# Designing a nanobody against a Bacteroidota HMA domain

The target is an HMA domain-containing protein from Bacteroidota, and the binder is a nanobody.

Target sequence: MNTLKFKSNINCTGCLSKVTPVMNDEKAIQQWDVNLEHDDRTLTVETNDLSAEEVQKIVGKVGFKAQLIED

Starting nanobody: QVQLQESGGGLVQAGDSLRLSCAASGRTDTIRLMGWFRQAPGKEREFVAGIDWSGGRTHYADFVKGRFTISRDNVKNTVYLQMNSLKPEDTAVYYCAALTLEYEGGRRKWETYWGQGTQVTVSS

A model of the two together, with the target as the first chain:
Amino acid sequence: MNTLKFKSNINCTGCLSKVTPVMNDEKAIQQWDVNLEHDDRTLTVETNDLSAEEVQKIVGKVGFKAQLIED
Amino acid sequence: QVQLQESGGGLVQAGDSLRLSCAASGRTDTIRLMGWFRQAPGKEREFVAGIDWSGGRTHYADFVKGRFTISRDNVKNTVYLQMNSLKPEDTAVYYCAALTLEYEGGRRKWETYWGQGTQVTVSS
Repeated sequence: MNTLKFKSNINCTGCLSKVTPVMNDEKAIQQWDVNLEHDDRTLTVETNDLSAEEVQKIVGKVGFKAQLIED
Repeated sequence: QVQLQESGGGLVQAGDSLRLSCAASGRTDTIRLMGWFRQAPGKEREFVAGIDWSGGRTHYADFVKGRFTISRDNVKNTVYLQMNSLKPEDTAVYYCAALTLEYEGGRRKWETYWGQGTQVTVSS
């Protein structure tokens, strides 16, 4: 299980409403969340099989960006 | 499950005000965000206004331009949309939405629930 963290532009109810179905439909994502209390809008994704690039593609399909927080 | 019931729509004239209400019931303890969307005939559903349930922080679409105000009553699990200075282009079905964070099988999962919608018609 890998945990990937991203700085995102998912910033409100409207953004999250678009992101939620695509993230929930992705079977390779075990768990995900967005921290709306943080200025970075941290997107956290737990996955066995997805790379950071693949996650970026998923959110990009609905018009959002994610920048990997490397560590 | 969360159920949402909108009310307050109607037919008004340009320049009038309306106040929409959305009452949430069921597992309302899971709600993290609520908001309003709208859909005009032949158009996609678009975001209008949203409110964070815990902190009360609000967000508005650019076309609102200060004309609409979202607010909440956490005791009644109800959100309101005060719509002022209504224009014919505001004519749409207005939907309430709730975004919840739920446990399923030991995992946290975001879910979205929608109301049935309430019609707002603004005549010139």

Every structure and every effect on binding described here comes from computer prediction, a reasonable guess at best, and none has been measured.

## 1. R57S and R108Y

The first variant carries two mutations in the nanobody, whose residues are counted straight along the chain: R57S in CDR2 and R108Y in CDR3. It is predicted to bind worse, so the starting design remains the working design.

In the working design, binder R57 sits near target R41, a pairing of like charges. Binder R108 does more: its backbone hydrogen-bonds to target Q31, and its side chain forms a salt bridge with target D33. The model doesn't place either new side chain with confidence. Tyrosine has no positive charge to offer D33, which may contribute to the loss, but the two mutations are not separated here.

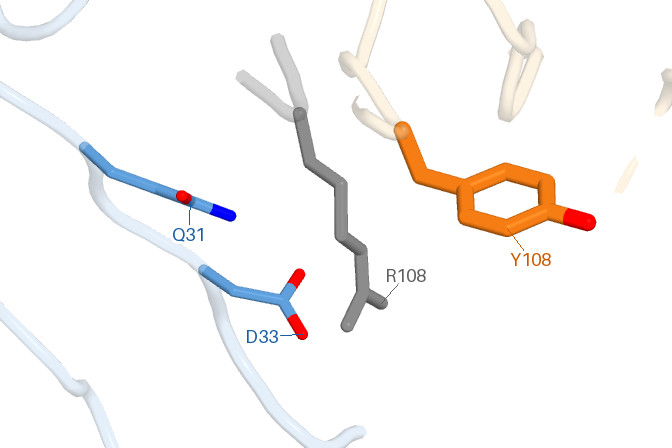
Binder R108Y, with the old side chain in gray, the new one in orange and target residues Q31 and D33 in blue. Only one of the repeated predictions is pictured each time, with dashes for its possible hydrogen bonds; the text counts only contacts that most of the models share.

## 2. R107K

This variant changes one CDR3 residue, R107K. The predicted effect is close to nil, and the working design stays as it is.

R107 rests against target Q30, at the edge of the strand that the CDR3 loop runs beside. The lysine that replaces it leans on the neighboring Q31 instead. Both side chains are long, flexible and positively charged, so a small shift from one glutamine to the next plausibly costs little.

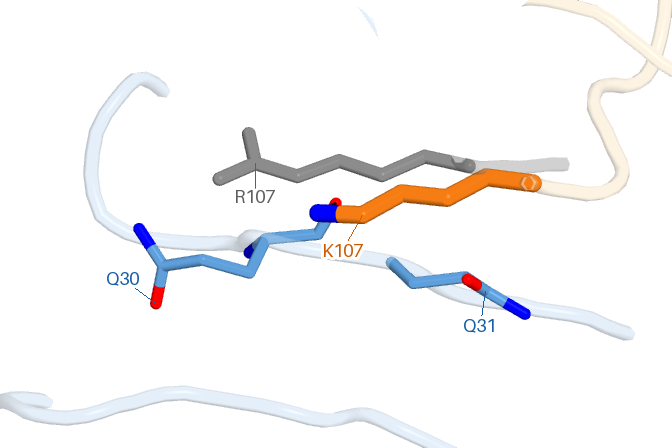
Binder R107K beside target residues Q30 and Q31.

## 3. G50K and W110A

Here a CDR2 glycine gains a long charged side chain, G50K, while a CDR3 tryptophan is cut back to a methyl group, W110A. Predicted affinity is far lower, and neither mutation is kept.

G50 makes only slight contact with target T13. W110 is much busier: it lies against target L16 and W32, hydrogen-bonds through its backbone to N24, and makes another hydrogen bond to D33. With both mutations in place, the model gives no reliable position for either residue. Alanine is too small to fill the space of a tryptophan, which probably hurts, though G50K could also be responsible for part of the drop.

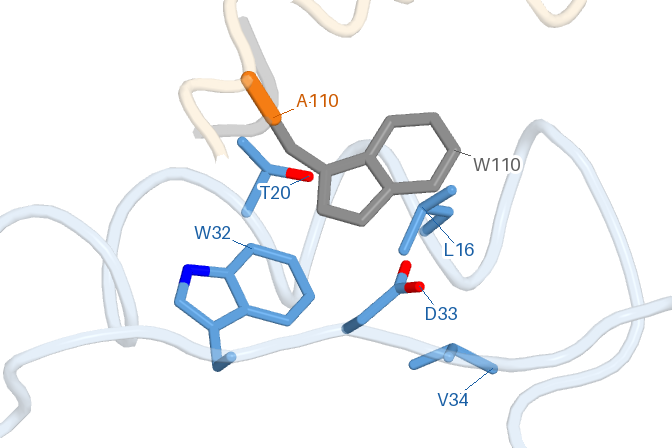
Binder W110A, laid onto the earlier design's pose, with target residues L16, T20, W32, D33 and V34.

## 4. T30S

T30S, in CDR1, removes a single methyl group. Predicted binding is about the same, and the working design is unchanged.

Neither the threonine nor the serine has a lasting contact with the target. Both are small and carry a hydroxyl, so a flat result fits a position that appears to lie outside the interface.

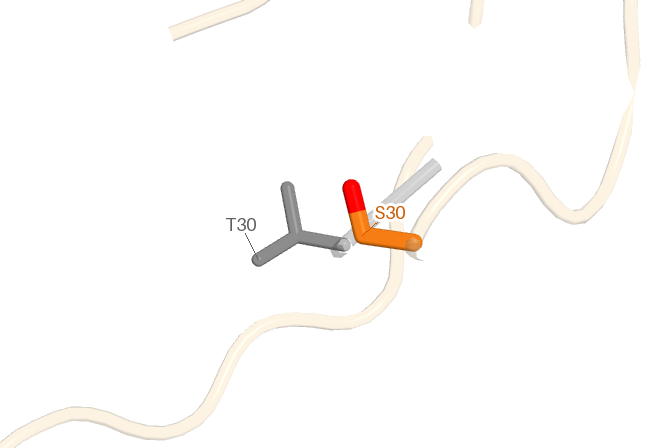
Binder T30S, with no target residue close enough to be drawn.

## 5. R57Q and R107S

This variant pairs R57Q in CDR2 with R107S in CDR3. It is predicted to bind worse than the working design, which is therefore retained.

R57Q takes away the positive charge near target R41, a change that might look helpful on paper. R107S swaps a long side chain that reaches target Q30 for a very short one. Neither replacement has a dependable predicted position. Serine's lack of reach may matter at 107, but with two mutations made together the cause stays open.

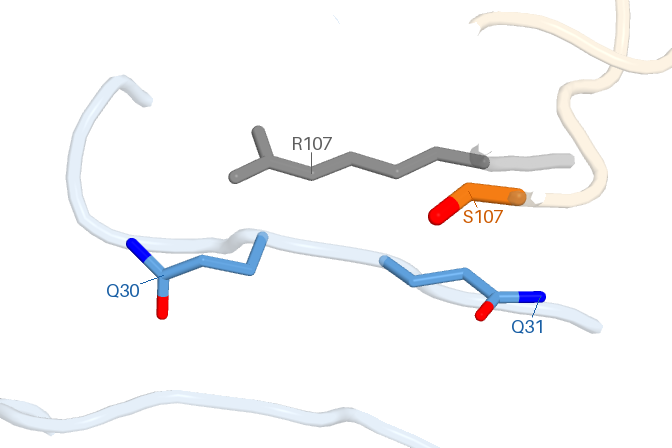
Binder R107S near target residues Q30 and Q31.

## 6. R108N

Now R108 is changed alone, to asparagine. The predicted effect is neutral, and the mutation is not carried forward.

That is a useful surprise, because the contacts on paper get much poorer. Arginine's salt bridge with target D33 and its backbone hydrogen bond to Q31 both disappear, leaving asparagine with only a light touch on Q31. The lost contacts don't explain a flat result. In this working design, at least, the salt bridge doesn't seem to be worth much by itself.

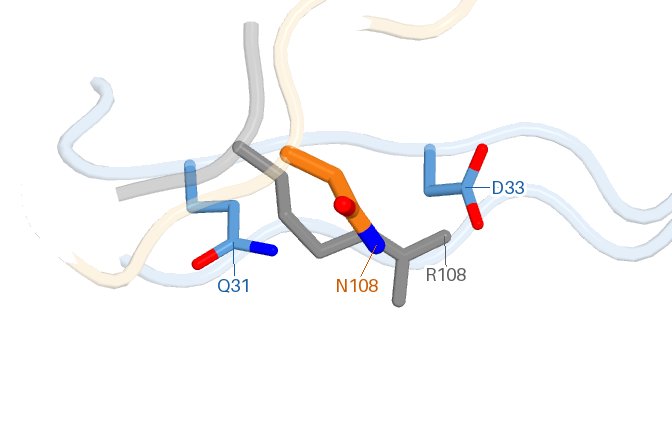
Binder R108N near target residues Q31 and D33.

## 7. T112M

Near the end of CDR3, T112M replaces a small polar residue with a longer, greasy one. It is predicted to bind far better, and M112 joins the working design.

T112 only grazes target T20. M112 reaches across S17, T20 and P21 on the target's helical face, and its larger nonpolar surface probably accounts for some of the gain. The whole nanobody also settles differently. Binder F47 now meets target K18, D52 hydrogen-bonds to T13, and H59 touches G14. In exchange, L33 gives up L16 and L36, and F37 gives up T13. Since the mutation and the shift arrive together, their contributions can't be told apart.

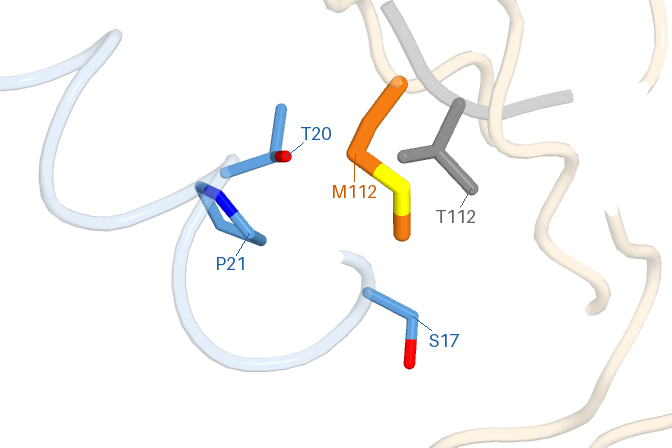
Binder T112M with target residues S17, T20 and P21.

## 8. R108S and M112T

This variant introduces R108S and returns position 112 to threonine, M112T. Predicted affinity is far lower, so M112 and R108 both stay.

In the new pose, R108 is better connected than before: along with the Q31 backbone hydrogen bond and the D33 salt bridge, its side chain hydrogen-bonds to the backbone of target V34. S108 keeps only a hydrogen bond to Q31. T112 again grazes T20, and the nanobody slides back, losing F47 on K18, D52 to T13 and H59 on G14. Losing the nonpolar bulk of methionine is a likely part of the cost. How much R108S adds is unclear.

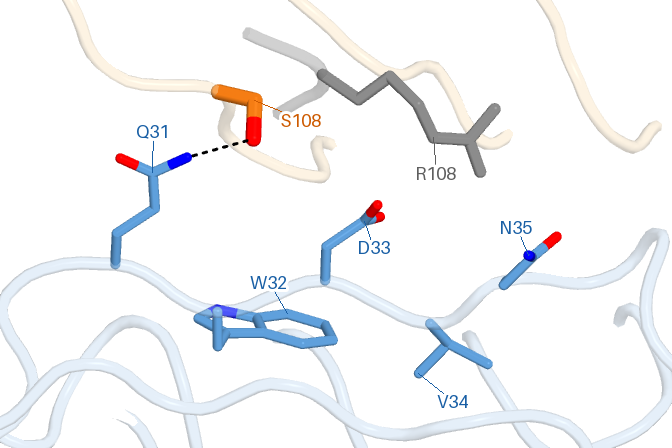
Binder R108S with target residues Q31, W32, D33, V34 and N35.

## 9. R107S and R108K

Two neighboring CDR3 arginines change together, R107S and R108K. The variant is predicted to bind far worse and is set aside.

In the working design, R107 lies along target Q31 and forms a salt bridge with E46. S107 retains a hydrogen bond to Q31 but has no charge for E46. K108 keeps the salt bridge with D33, yet the hydrogen bonds to Q31 and to the V34 backbone are gone. The pose also shifts, and the contacts of F47 with K18, D52 with T13 and H59 with G14 vanish even though M112 is still present. The lost charge at 107 may weigh in, but the pair can't be untangled.

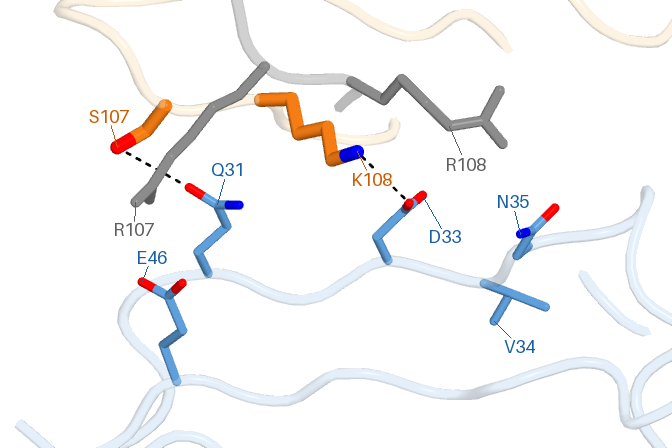
Binder R107S and R108K with target residues Q31, D33, V34, N35 and E46.

## 10. W110M and E111Q

W110M trades an aromatic side chain for a flexible nonpolar one, and E111Q removes a negative charge next door. Predicted binding is far worse, and the working design holds.

M110 still hydrogen-bonds through its backbone to target N24 and still touches W32 and D33. It loses W110's contact with L16 and its hydrogen bond to D33. At 111, glutamate and glutamine alike only brush T20 and N24. The pose shifts as well, giving up the F47, D52 and H59 contacts that came with M112. Methionine lacks tryptophan's broad aromatic surface, a plausible reason for the drop, though E111Q can't be ruled out.

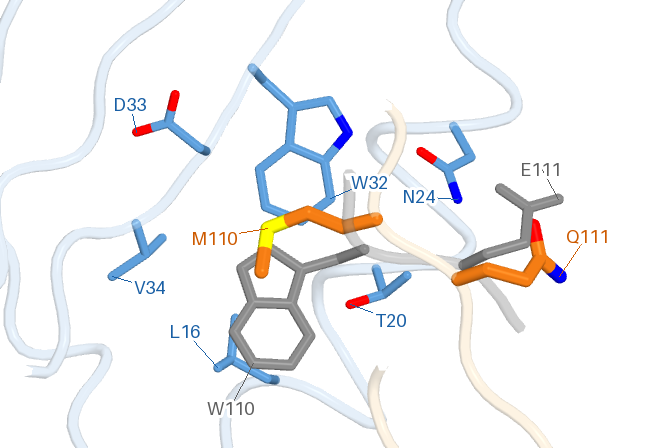
Binder W110M and E111Q with target residues L16, T20, N24, W32, D33 and V34.

## 11. R107Y and R108K

This variant again has lysine at 108, now with tyrosine at 107: R107Y and R108K. The predicted effect is strongly negative, and neither mutation is adopted.

Y107 still lies against target Q31, but it is uncharged and the salt bridge with E46 is lost. K108 holds on to D33 while losing the hydrogen bonds to Q31 and the V34 backbone. Putting bulk at 107 in place of charge therefore doesn't rescue the pair. Which of the two changes costs more remains unknown.

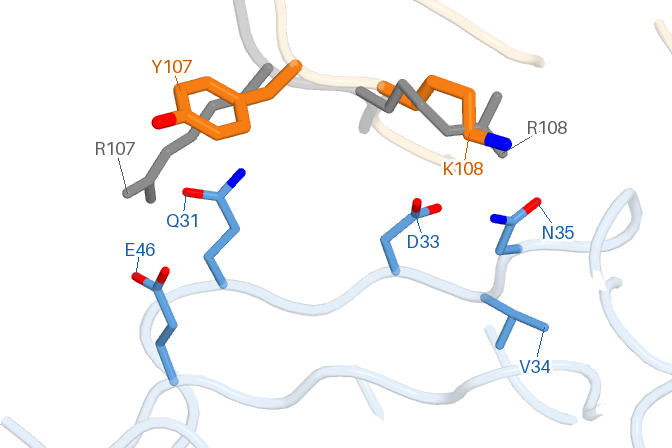
Binder R107Y and R108K with target residues Q31, D33, V34, N35 and E46.

## 12. R108H and E111S

R108H puts a shorter, more weakly basic side chain opposite the strand, and E111S trims its CDR3 neighbor. The variant is predicted to bind far worse, so the working design goes on unchanged.

H108 makes only passing contact with target Q31 and W32, in place of R108's hydrogen bonds and its salt bridge with D33. S111 has no steady partner, but E111 had little to lose. The nanobody shifts again, dropping the F47, D52 and H59 contacts. Histidine's shorter reach and weaker charge may explain part of this, with E111S as a possible contributor.

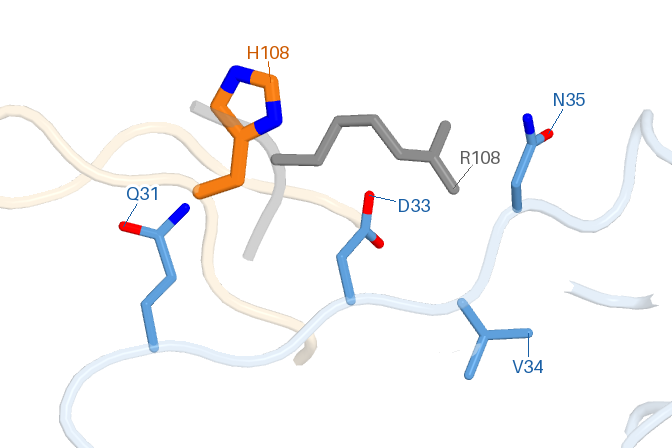
Binder R108H with target residues Q31, D33, V34 and N35.

## 13. L33I and D52Y

L33I is a subtle reshaping of a nonpolar CDR1 residue, while D52Y exchanges a small acid in CDR2 for a large aromatic ring. Predicted affinity falls heavily, and both original residues stay.

Both positions face target T13: L33 rests on it, and D52 hydrogen-bonds to it. The model finds no dependable placement for I33 or Y52. Tyrosine is much bulkier than aspartate, so crowding is one possible cause, but the data don't separate the two mutations.

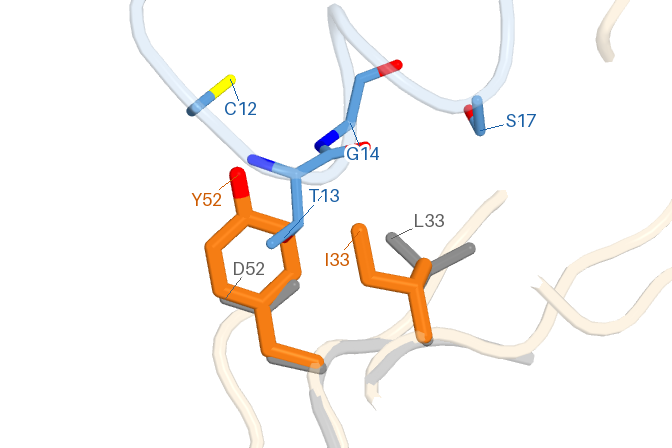
Binder L33I and D52Y, laid onto the earlier design's pose, with target residues C12, T13, G14 and S17.

## 14. T30S

T30S returns, this time in the working design that carries M112. Predicted binding is again about the same, and T30 is kept.

As before, neither side chain has a steady contact with the target. The altered pose hasn't brought this part of CDR1 into play, and the small change in size has nothing obvious to act on.

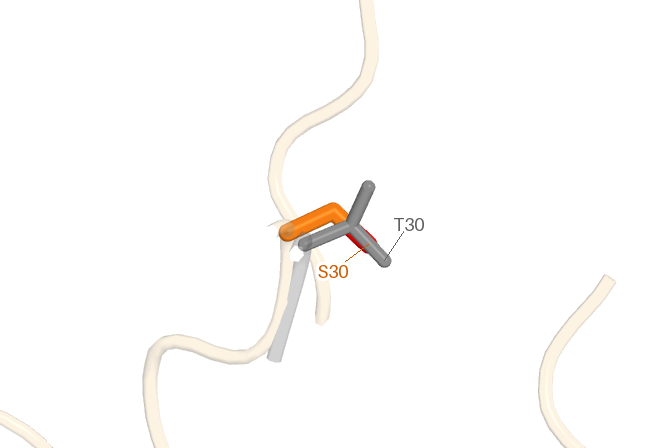
Binder T30S in the M112 background, with no target residue close enough to be drawn.

## 15. R32Q and R107K

R32Q removes a positive charge from CDR1, and R107K keeps one in CDR3. Together they are predicted to bind better, and both enter the working design.

The contacts don't show why. Q32 grazes target T13 just as R32 did, and K107 preserves both the contact with Q31 and the salt bridge with E46. R107K was neutral in the starting design, which might point toward R32Q, but the background has changed since then and R32Q is never tried alone.

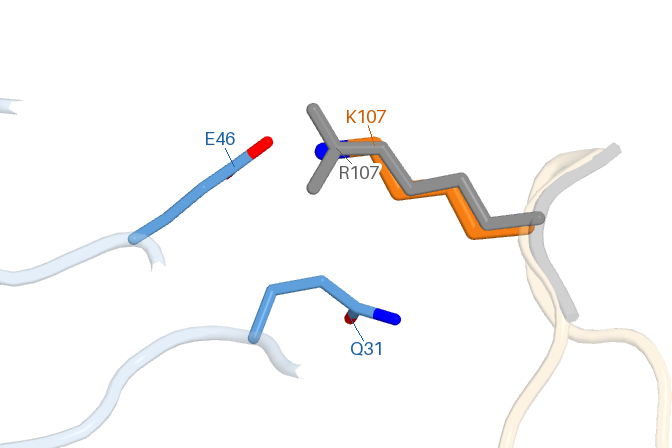
Binder R107K with target residues Q31 and E46.

## 16. R57H and R108K

This variant combines R57H in CDR2 with R108K in CDR3. It is predicted to bind worse, and the working design keeps both arginines.

R57 makes slight contact with target C12, which H57 loses. K108 keeps more than it did in earlier pairings: the backbone hydrogen bond to Q31 and the salt bridge with D33 both survive. What goes missing is the side chain's hydrogen bond to the V34 backbone. Lysine has fewer hydrogen-bonding groups than arginine, which may matter here, though R57H could share the blame.

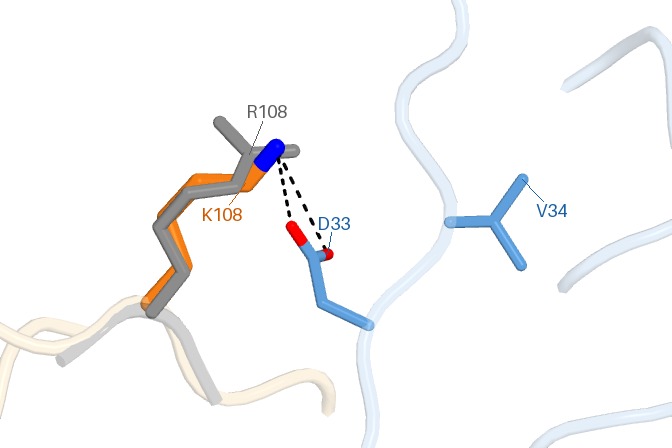
Binder R108K with target residues D33 and V34.

## 17. G55S and R57S

Two CDR2 residues become serine, G55S and R57S. The predicted effect is positive, and the working design takes on both.

Again, the contacts offer no explanation. Position 55 has no steady contact with the target before or after, and R57 gives up only its slight touch on C12. Removing a positive charge near this surface might help, but G55S comes along with it, so the credit can't be assigned.

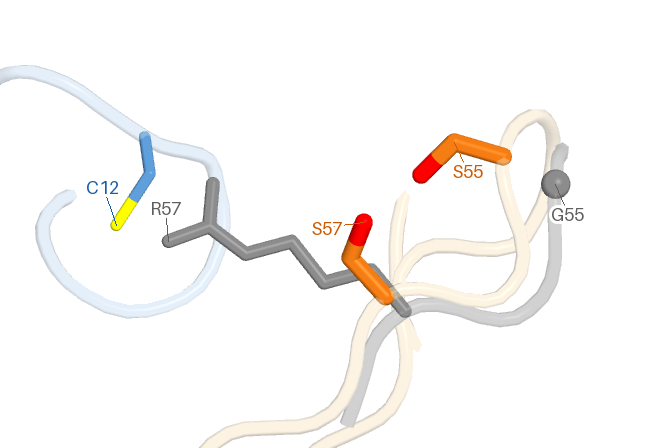
Binder G55S and R57S near target residue C12.

## 18. K107H

K107H replaces lysine with a shorter, more weakly basic side chain. Predicted binding is about the same, so K107 stays.

H107 still lies against target Q31 but no longer forms the salt bridge with E46. That this costs nothing noticeable suggests the salt bridge contributes little by itself, at least when a ring-shaped side chain still covers Q31.

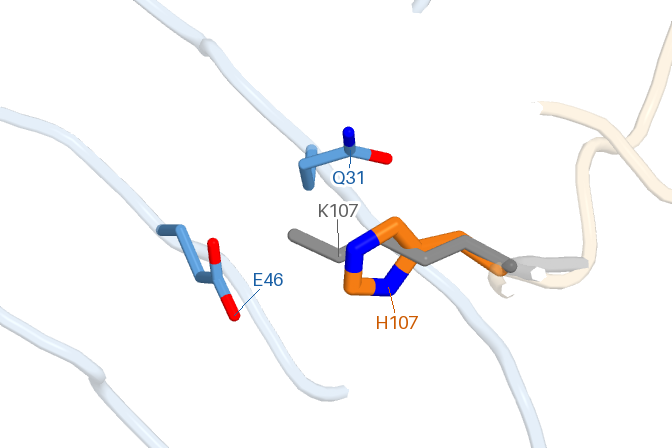
Binder K107H with target residues Q31 and E46.

The best design is therefore the working design from variant 17, which carries R32Q, G55S, R57S, R107K and T112M. Its predicted affinity is far higher than that of the starting nanobody, and its computed interface is confident.

Final nanobody: QVQLQESGGGLVQAGDSLRLSCAASGRTDTIQLMGWFRQAPGKEREFVAGIDWSSGSTHYADFVKGRFTISRDNVKNTVYLQMNSLKPEDTAVYYCAALTLEYEGGKRKWEMYWGQGTQVTVSS

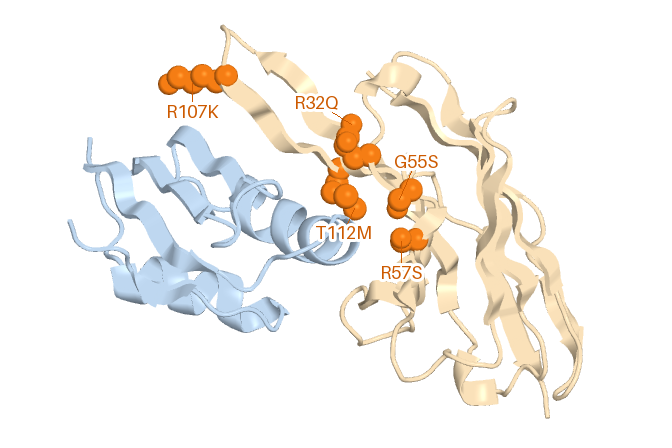
The whole final complex, with the target in pale blue, the binder in pale orange and the side chains that differ from the start as orange spheres.

## What this target wants from a binder

The predictions favor a nanobody that covers the target's helical face with nonpolar side chains while CDR3 runs along the strand from Q31 to V34. The clearest lesson is at binder position 112, where methionine over target S17, T20 and P21 is the one large gain from a single mutation. Small, polar threonine leaves that patch nearly empty.

At 110, the predictions favor tryptophan, which bridges L16, W32, N24 and D33. Alanine and methionine both accompany large losses, though never alone. At 108, arginine is the safest choice. Asparagine was neutral in the starting design, but every replacement tried after M112 arrived came with a loss, always alongside another mutation. Lysine fared no better despite keeping its salt bridge with D33, so charge alone doesn't seem to be enough.

Position 107 is more forgiving: arginine, lysine and histidine all look workable, while serine and tyrosine appear only in losing pairs. L33 and D52, which both meet T13, are best left alone until each is tested separately. Position 30 seems free to vary between threonine and serine.

The gains that came with R32Q, G55S and R57S have no visible cause in the contacts. They are worth keeping as a set, and worth testing one at a time before anyone draws a rule from them.